# Mutational analysis of a nanobody designed against RsfS

The target is the ribosomal silencing factor RsfS from Alphaproteobacteria. Its site is a largely hydrophobic surface formed by β-strands and the adjoining loops and helices, interspersed with polar and charged residues.

Target sequence: MIPPSSTLADRVYAFLDENKALDIVKIDLEGKSAFADAMIVANGTSGRFVKNLADKLKEFFHKNGYTDIHIEGTTTCDWVLVDGHDVIVHLFRPEIRELYNLEKMWSADFKHVSEA

Starting binder, a 125-residue nanobody: QVQLVESGGGVVQPGRSLRLSCAASGSISIIIEVGWYRQAPGKQRELVASIFPAGGSTNYADSVKGRFTISRDNSKNTMYLQMNSLKPEDTAVYYCYALLLVSANGPTGDVEDYWGQGTQVTVSS

Modelled complex:
Amino acid sequence: MIPPSSTLADRVYAFLDENKALDIVKIDLEGKSAFADAMIVANGTSGRFVKNLADKLKEFFHKNGYTDIHIEGTTTCDWVLVDGHDVIVHLFRPEIRELYNLEKMWSADFKHVSEA
Amino acid sequence: QVQLVESGGGVVQPGRSLRLSCAASGSISIIIEVGWYRQAPGKQRELVASIFPAGGSTNYADSVKGRFTISRDNSKNTMYLQMNSLKPEDTAVYYCYALLLVSANGPTGDVEDYWGQGTQVTVSS
């Protein structure tokens, strides 16, 4: 059986893995979310690593024909969001991932959490 | 295991406001998306507003943009829809929903959607 054609989310996952991101989780949202087809969460080992990974990911999206890629959080690189339209990627330093734990976001003002 | 309960619906005159609440209880796992849909009689359920908490993104239907505001209270596991300048066209049953991550063992996560039973909003003169 030939496997299905890879999705953008699958290619992003592979890209992150090839570039040494850690603890990568792909969350399939197709048909369920108003925002995106997938969300991917991953860790980098340091703030500089996270920044480099975000920059490489932006270039990856450009090479795949996606423009207007939005990146947030690059000043501190504690938590970096890369908005690839159909695929949203969140990159964390490991010690920061607990602070932005998705389980607890329901009870917090997200505007405040996203600025930290 | 998650229960969503809407409140705040009612009958109001055009131009008035209502605030809907959605309280979540149970074993709440990681929240991917929360929001409001509505369904008028004989019509399909349509998105009204949603929050994608990771990233702080909000989405509004064009028909409510500028009039409705979605928000959350960080102390109460509660989401709100402030509905201003209500019109007869806003008459519908309003449902809150939550999309939760229910499994993340390994390289993929599984999601489930949860819905409340709905609260009626009627806008009539």
């Amino acid at each position: 059986m030939i496997p299905p054609s890879s999705t953008l989310a699958d290619r992003v996952y592979a890209f992150l893995d090839e570039n040494k991101a850690l603890d990568i989780v792909k969350i399939d949202l197709e048909g369920k979310s108003a925002f995106a087809d997938a969300m991917i969460v991953a860790n980098g080992t340091s703030g500089r690593f996270v920044k480099n990974l975000a920059d490489k990911l932006k270039e990856f999206f450009h090479k795949n024909g996606y423009t207007d890629i939005h990146i947030e959080g690059t000043t501190t690189c504690d938590w970096v969001l890369v908005d690839g339209h159909d695929v949203i990627v969140h990159l964390f330093r490991p010690e920061i991932r607990e602070l932005y734990n998705l389980e607890k976001m329901w009870s917090a003002d997200f505007k405040h959490v996203s600025e930290a | 295991q998650v229960q969503l309960v809407e409140s705040g619906g009612g009958v109001v005159q055009p131009g008035r406001s209502l605030r809907l609440s959605c309280a979540a209880s149970g074993s709440i796992s990681i929240i991917i998306e929360v929001g409001w849909y509505r369904q008028a009689p004989g019509k399909q359920r349509e998105l009204v507003a949603s929050i994608f908490p990771a990233g702080g993104s909000t989405n509004y239907a064009d028909s409510v943009k500028g009039r409705f505001t979605i928000s959350r209270d960080n102390s109460k596991n509660t989401m709100y829809l402030q509905m201003n300048s209500l019109k007869p066209e806003d008459t519908a049953v309003y449902y809150c929903y939550a999309l939760l991550l229910v499994s993340a063992n390994g390289p993929t996560g599984d999601v489930e959607d949860y819905w409340g039973q709905g609260t009626q909003v009627t806008v009539s003169s």

Numbering is sequential along each chain and follows no antibody convention. All structures and changes in binding are computed, not measured.

At the start, the binder's CDR1 loop contacts target Leu29, Ser33 to Phe35, Met39, Leu102, Glu103 and Trp106. CDR2 lies over target Phe35, Ile88 and His90, and CDR3 runs past target Lys26, Ile27 and Lys32. Each step mutates the best design so far and is compared with it.

Step 1. Thr108→Val alters a CDR3 residue that only grazes target Val25 and Lys26. Once it is made, the predicted interaction is preserved, and the starting design is kept. Valine is just as peripheral, which suggests that the threonine hydroxyl contributes little.

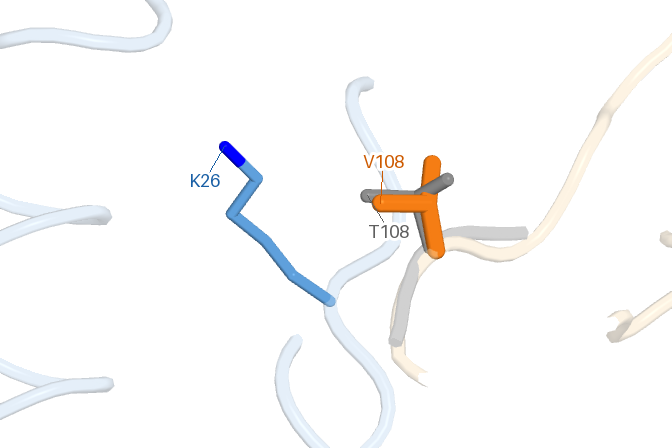
Thr108→Val is shown with the old side chain in gray, the new one in orange and target Lys26 in blue. Here and below, any dashes link polar atoms that lie close in one sampled model; the description keeps to bonds found in a majority of the models.

Step 2. Leu101→Ile changes a CDR3 residue resting against target Ile27. The computed outcome is negative for binding, and leucine stays. Isoleucine cannot be placed reliably. Since the two are isomers, the likely issue is shape, with branching next to the backbone fitting less well.

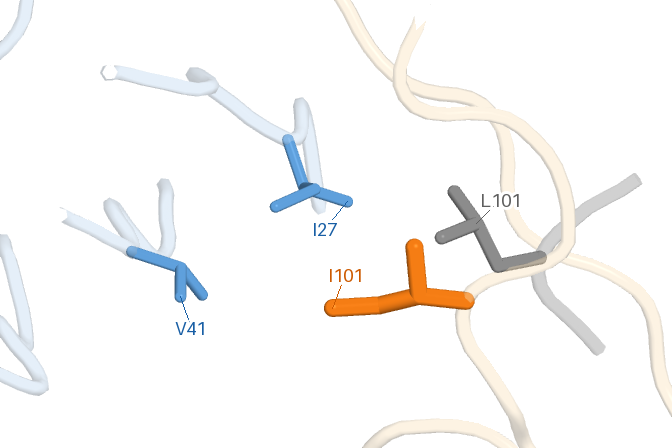
Leu101→Ile is shown with target Ile27 and Val41.

Step 3. Val111→Gln replaces a CDR3 residue that lies against target Lys32 and hydrogen-bonds to it through its own backbone. When it is introduced, modelled binding weakens, so valine is retained. The glutamine's position is uncertain; a longer, polar chain may support this contact less well than a compact, nonpolar one.

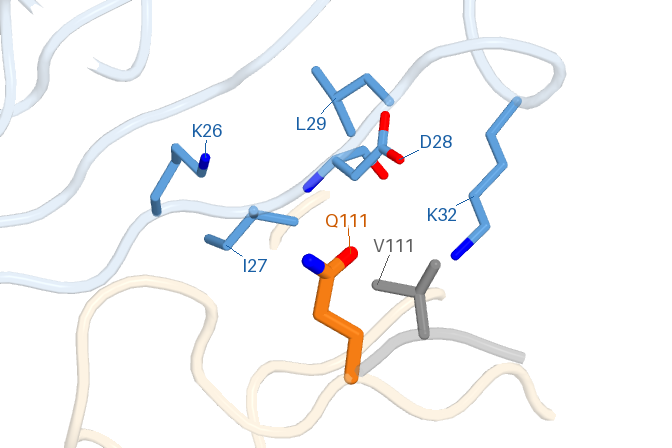
Val111→Gln appears with target Lys26 to Leu29 and Lys32.

Step 4. Ile30→Leu affects a CDR1 side chain touching target Leu102 and Glu103. Applied to this binder, it is predicted to be neutral and is not adopted. Leucine makes no consistent contact with the target, so the isoleucine's packing probably brings little net benefit.

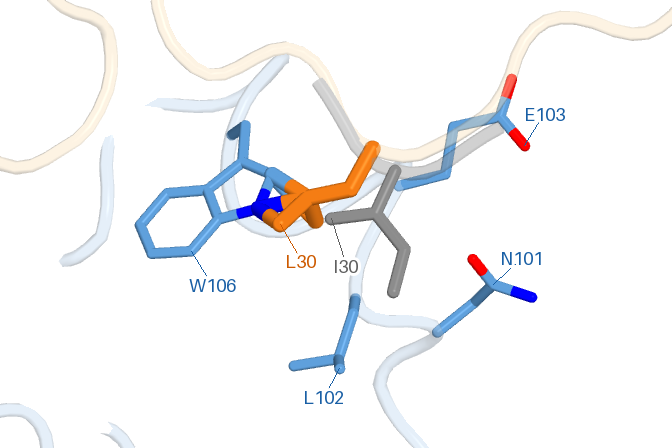
Ile30→Leu is drawn with target Asn101, Leu102, Glu103 and Trp106.

Step 5. Leu99→Phe enlarges a CDR3 residue that meets target Lys32 and Ser33. In this model, it appears to leave the binder worse at binding, and it is discarded. No dependable arrangement emerges, and the rigid ring may be too bulky beside this target loop.

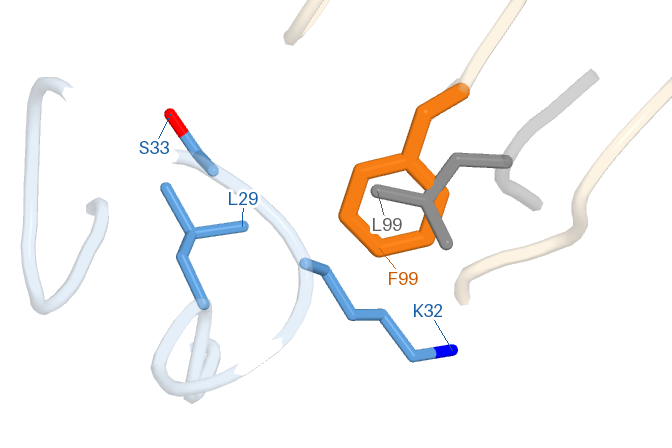
Leu99→Phe is shown beside target Leu29, Lys32 and Ser33.

Step 6. Gly109→Asp adds a side chain where CDR3 pairs backbone to backbone with target Lys26. Once it is made, the predicted interaction is undermined, and glycine stays. The new contacts are unresolved. Although aspartate might complement a lysine, glycine's small size and conformational freedom probably matter more for this pairing.

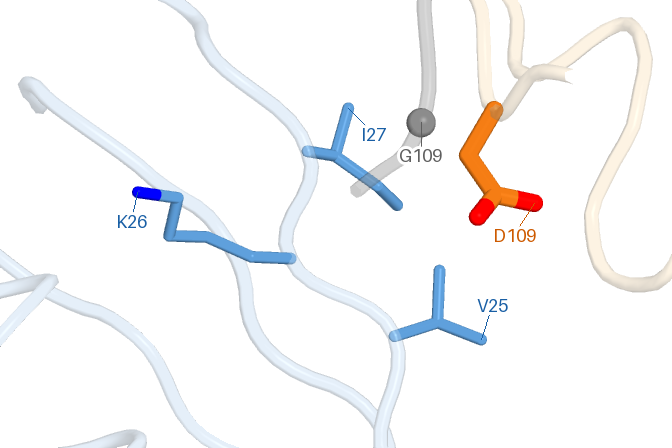
Gly109→Asp appears with target Val25, Lys26 and Ile27.

Step 7. Ile30→Gly removes the CDR1 side chain that contacts target Leu102 and Glu103. The computed outcome is positive for binding, and this becomes the best design so far. Gly30 forms a main-chain hydrogen bond with the backbone of target Glu103. Elsewhere, binder Leu47 and Ser50 reach target Phe35 and binder Asp113 forms a salt bridge with target Lys32, while binder Glu33 loses its contacts with target Ser33 to Phe35. Leucine also gave up the original packing but brought no gain, so the benefit plausibly comes from glycine letting the backbone approach and the interface resettle.

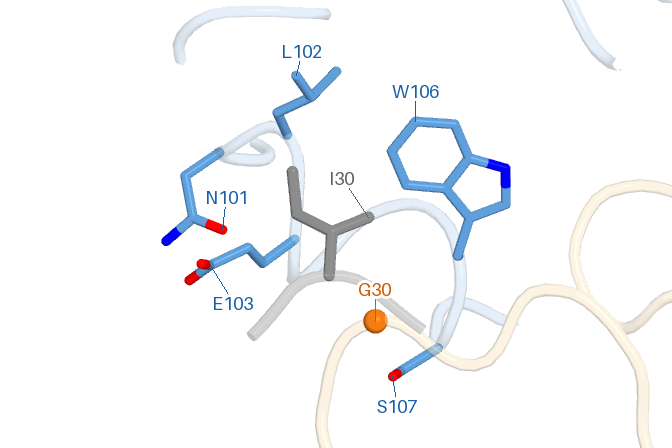
Ile30→Gly is shown with target Asn101 to Glu103, Trp106 and Ser107.

Step 8. Pro107→Phe changes another CDR3 residue whose backbone pairs with that of target Lys26. When it is introduced, predicted binding is essentially unchanged, and proline is kept. The hydrogen bond persists, consistent with a contact that depends little on the side chain.

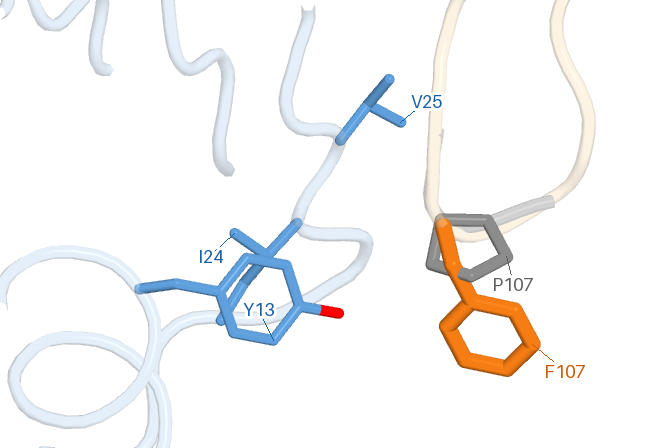
Pro107→Phe is drawn with target Tyr13, Ile24 and Val25.

Step 9. Ile32→Trp enlarges a CDR1 residue nestled among target Leu29, Met39 and Trp106. It is predicted to be strongly detrimental to binding and is rejected. Tryptophan has no reliable placement, probably because its double ring exceeds the room in this hydrophobic patch.

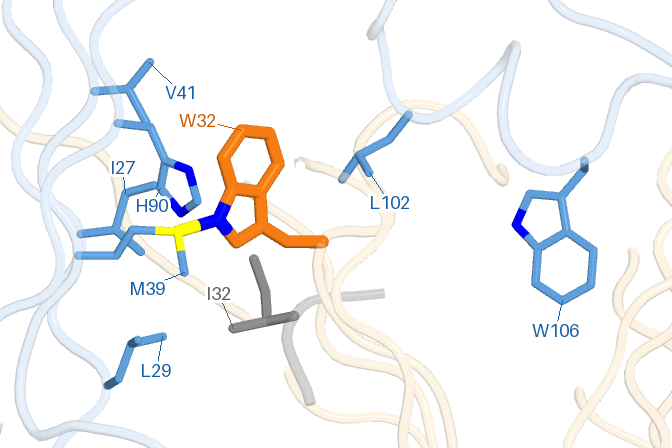
Ile32→Trp appears among target residues including Leu29, Met39 and Trp106.

Step 10. Ile32→Thr puts a smaller, polar residue at the same contact with target Leu29, Met39 and Trp106. In this model, the binder appears far worse at binding, so isoleucine stays. The resulting geometry is uncertain. Threonine keeps the β-branch but loses nonpolar surface; together with tryptophan, it suggests that both size and hydrophobicity matter here.

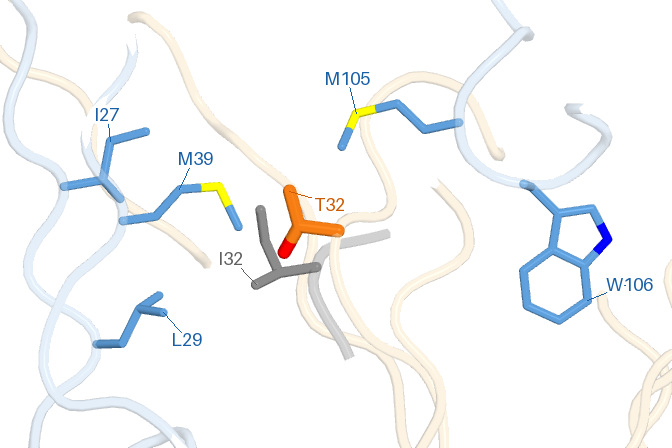
Ile32→Thr is shown with target Ile27, Leu29, Met39, Met105 and Trp106.

Step 11. Pro107→Thr returns to a CDR3 backbone partner of target Lys26. Once it is made, the modelled interaction remains about as it was, and the mutation is not carried forward. Threonine keeps the hydrogen bond and also touches target Tyr13. Three dissimilar residues fare alike, pointing to the main chain as the useful part.

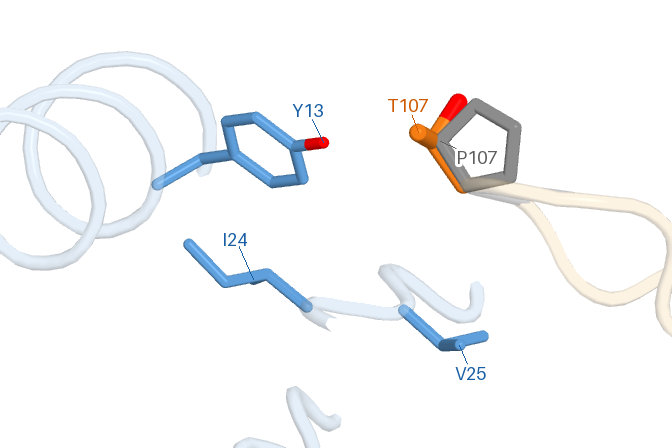
Pro107→Thr is shown beside target Tyr13, Ile24 and Val25.

Step 12. Leu101→Asp places a negative charge at a CDR3 position that now contacts target Ile27 and Leu102. Against the best design so far, the computed effect is unfavorable, and leucine is retained. Aspartate still meets target Ile27 but loses Leu102, and its carboxylate is probably costly to desolvate beside nonpolar residues.

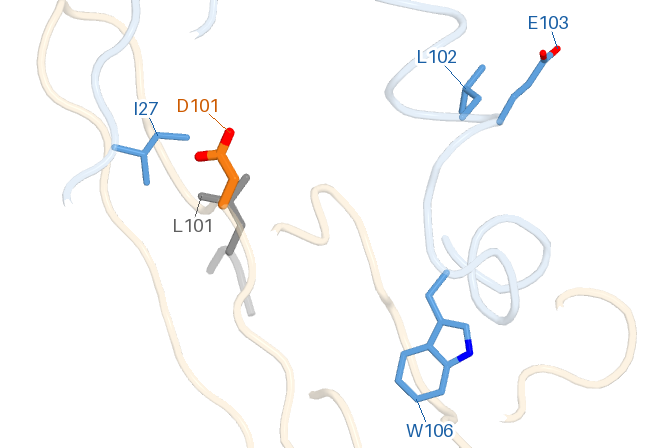
Leu101→Asp is drawn with target Ile27, Leu102, Glu103 and Trp106.

Step 13. Leu99→Pro replaces the CDR3 side chain lying against target Lys32 and Ser33. When it is introduced, predicted binding is greatly weakened, and it is dropped. Its contacts cannot be assigned with confidence. Proline lacks leucine's reach and a backbone NH, so it may both remove packing and distort the base of CDR3.

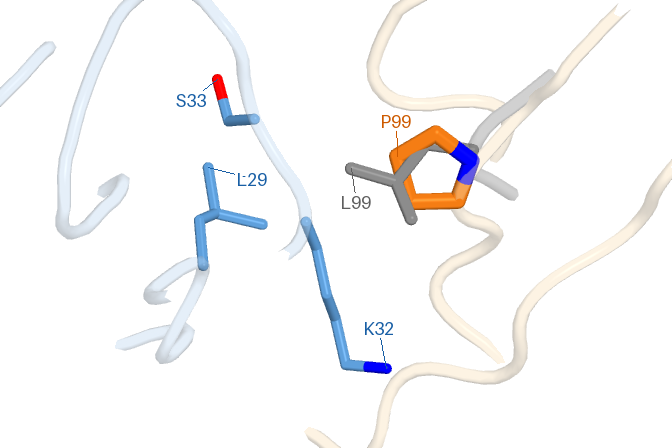
Leu99→Pro appears with target Leu29, Lys32 and Ser33.

Step 14. Gly55→Leu adds bulk at a CDR2 position in only faint contact with target Glu72, Leu81, His90 and Phe110. It is predicted to be neutral for binding, and glycine stays. Leucine reaches target Leu81, Asp83 and Ile88; binder Ser29 bonds to the backbone of target Glu103, and binder Glu33 regains target Ala34 and Phe35. However, binder Ile32 loses target Met39, and binder Leu47 loses target Ala34 and Phe35. These gains and losses may cancel.

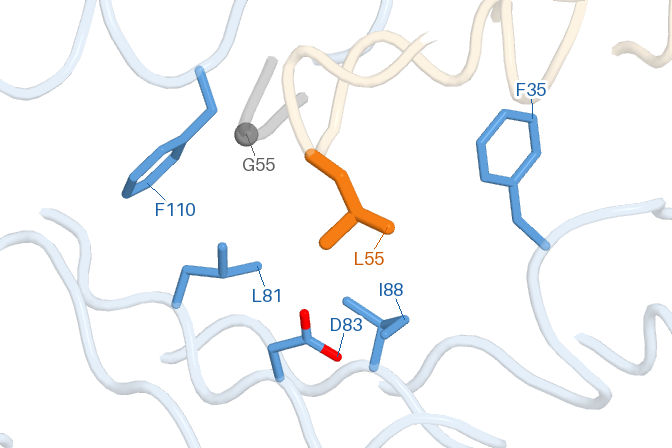
Gly55→Leu is shown with target Phe35, Leu81, Asp83, Ile88 and Phe110.

Step 15. Leu101→Arg brings a positive charge to the CDR3 contact with target Ile27 and Leu102. In this model, it appears to make a poorer binder and is set aside. Arginine keeps only the Ile27 contact, while binder Ala24 and Asn77 newly touch target Trp106 and binder Asn74 touches target Ser107. With isoleucine and both charges disfavored, the position seems to need leucine's shape as well as its nonpolar character.

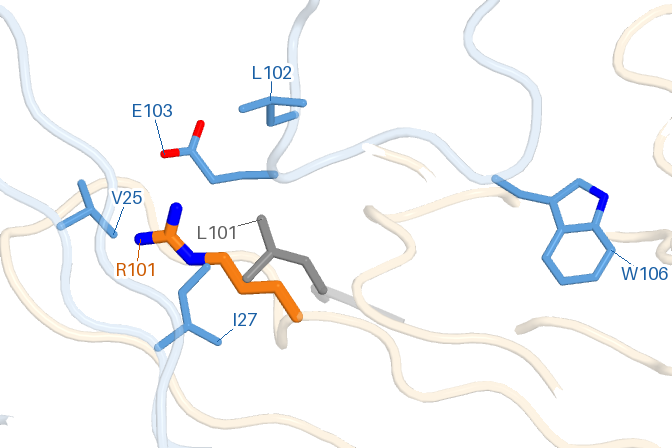
Leu101→Arg is drawn with target Val25, Ile27, Leu102, Glu103 and Trp106.

Step 16. Phe52→Tyr adds a hydroxyl to a CDR2 ring that contacts target Phe35, Ala36, Met39 and Ile88. Once it is made, the predicted interaction is strengthened, and it joins Gly30 in the best design so far. Tyrosine lies against target Phe35, Ile88 and His90 and hydrogen-bonds to the histidine. Binder Glu33 recovers its contacts with target Ser33 to Phe35, while binder Ile32, Leu47 and Val111 lose packing with target Leu29, Phe35 and Lys32, respectively. The likely advantage is a polar partner for target His90 on a ring that still fits the hydrophobic surface.

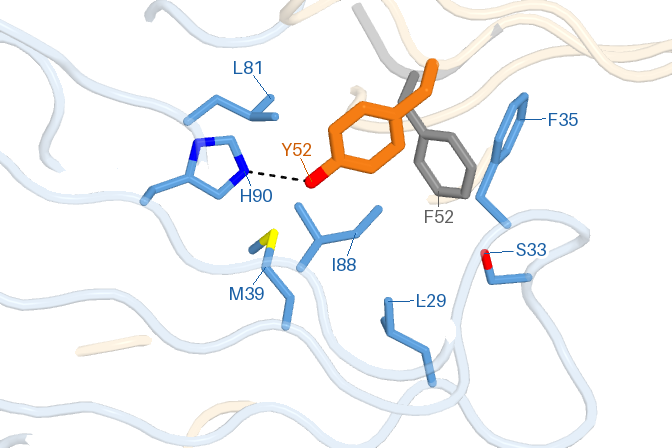
Phe52→Tyr appears among target residues including Phe35, Met39, Ile88 and His90.

Step 17. Thr108→Val is repeated on this background, where the CDR3 threonine still only brushes target Val25 and Lys26. The computed effect on binding is flat, and threonine remains. Valine makes the same marginal contacts, so neither side chain seems to matter much.

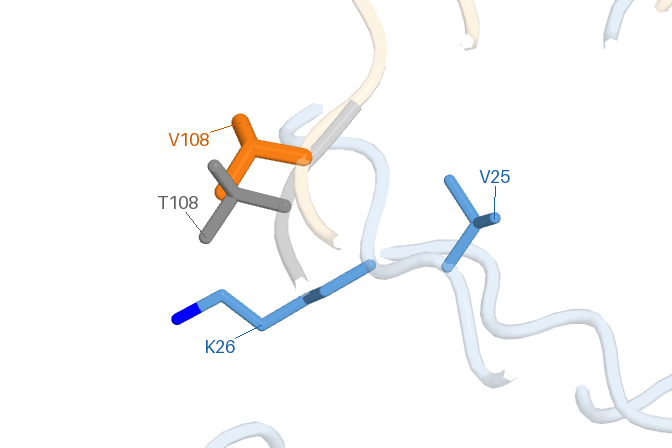
Thr108→Val is shown beside target Val25 and Lys26.

Step 18. Pro53→Leu replaces a CDR2 residue resting on target Trp106. When it is introduced, predicted binding improves, and the mutation is kept. Leucine only skims that tryptophan, so the contacts do not explain the gain. Releasing proline's backbone constraint next to binder Tyr52 is one possibility.

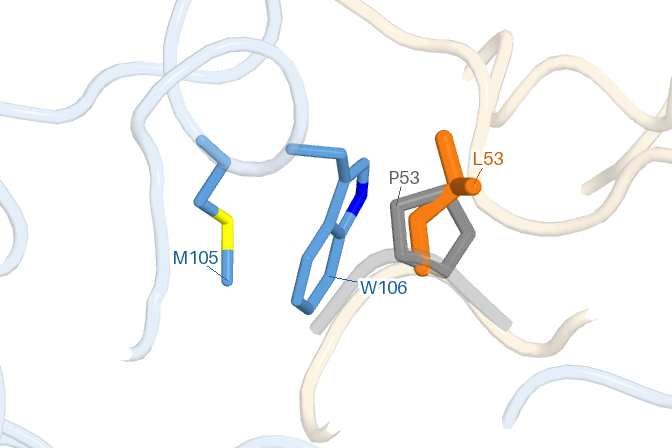
Pro53→Leu is drawn with target Met105 and Trp106.

The best design overall carries Ile30→Gly + Phe52→Tyr + Pro53→Leu. It is predicted to bind far better than the starting design, although confidence in its modelled interface is moderate.

Final sequence: QVQLVESGGGVVQPGRSLRLSCAASGSISGIIEVGWYRQAPGKQRELVASIYLAGGSTNYADSVKGRFTISRDNSKNTMYLQMNSLKPEDTAVYYCYALLLVSANGPTGDVEDYWGQGTQVTVSS

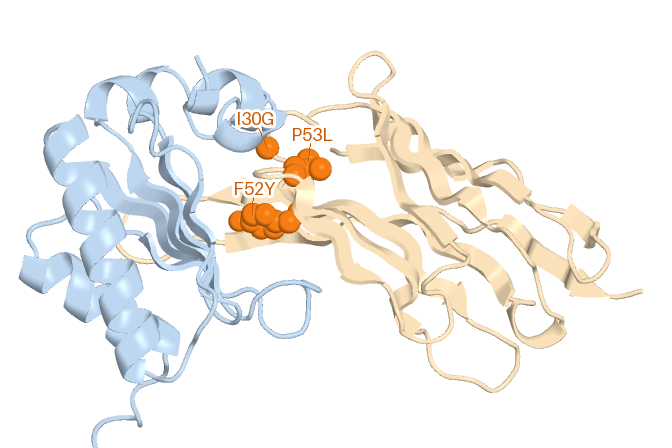
The whole final complex is shown with the target in pale blue, the binder in pale orange and the side chains that differ from the start as orange spheres.

Against this target, the predictions favor closely fitted aliphatic side chains at the hydrophobic contacts. In the final model, binder Ile32 meets target Met39, binder Leu101 meets target Ile27 and Leu102, binder Leu99 meets target Lys32 and Ser33, and binder Val111 lies against target Leu29 while its backbone bonds to target Lys32. Every replacement tried at these positions lowers predicted binding. The ones to avoid most are tryptophan or threonine at 32 and proline at 99, followed by phenylalanine at 99, charge or β-branching at 101 and glutamine at 111.

In CDR2, the predictions favor an aromatic ring at 52 that can also hydrogen-bond to target His90, and leucine over proline at 53. Binder Glu33, Leu47, Ser50 and Asn59 complete the contacts around target Ala34 and Phe35, though none is tested by mutation.

The backbone also appears to matter. Binder residues 107 and 109 pair with the main chain of target Lys26, and glycine is preferred to aspartate at 109. Glycine is also favored at binder position 30, although in the final model it is the neighboring Ser29 that bonds to the backbone of target Glu103. Binder positions 55, 107 and 108 tolerate the substitutions tried, but even those that add contacts bring no predicted gain.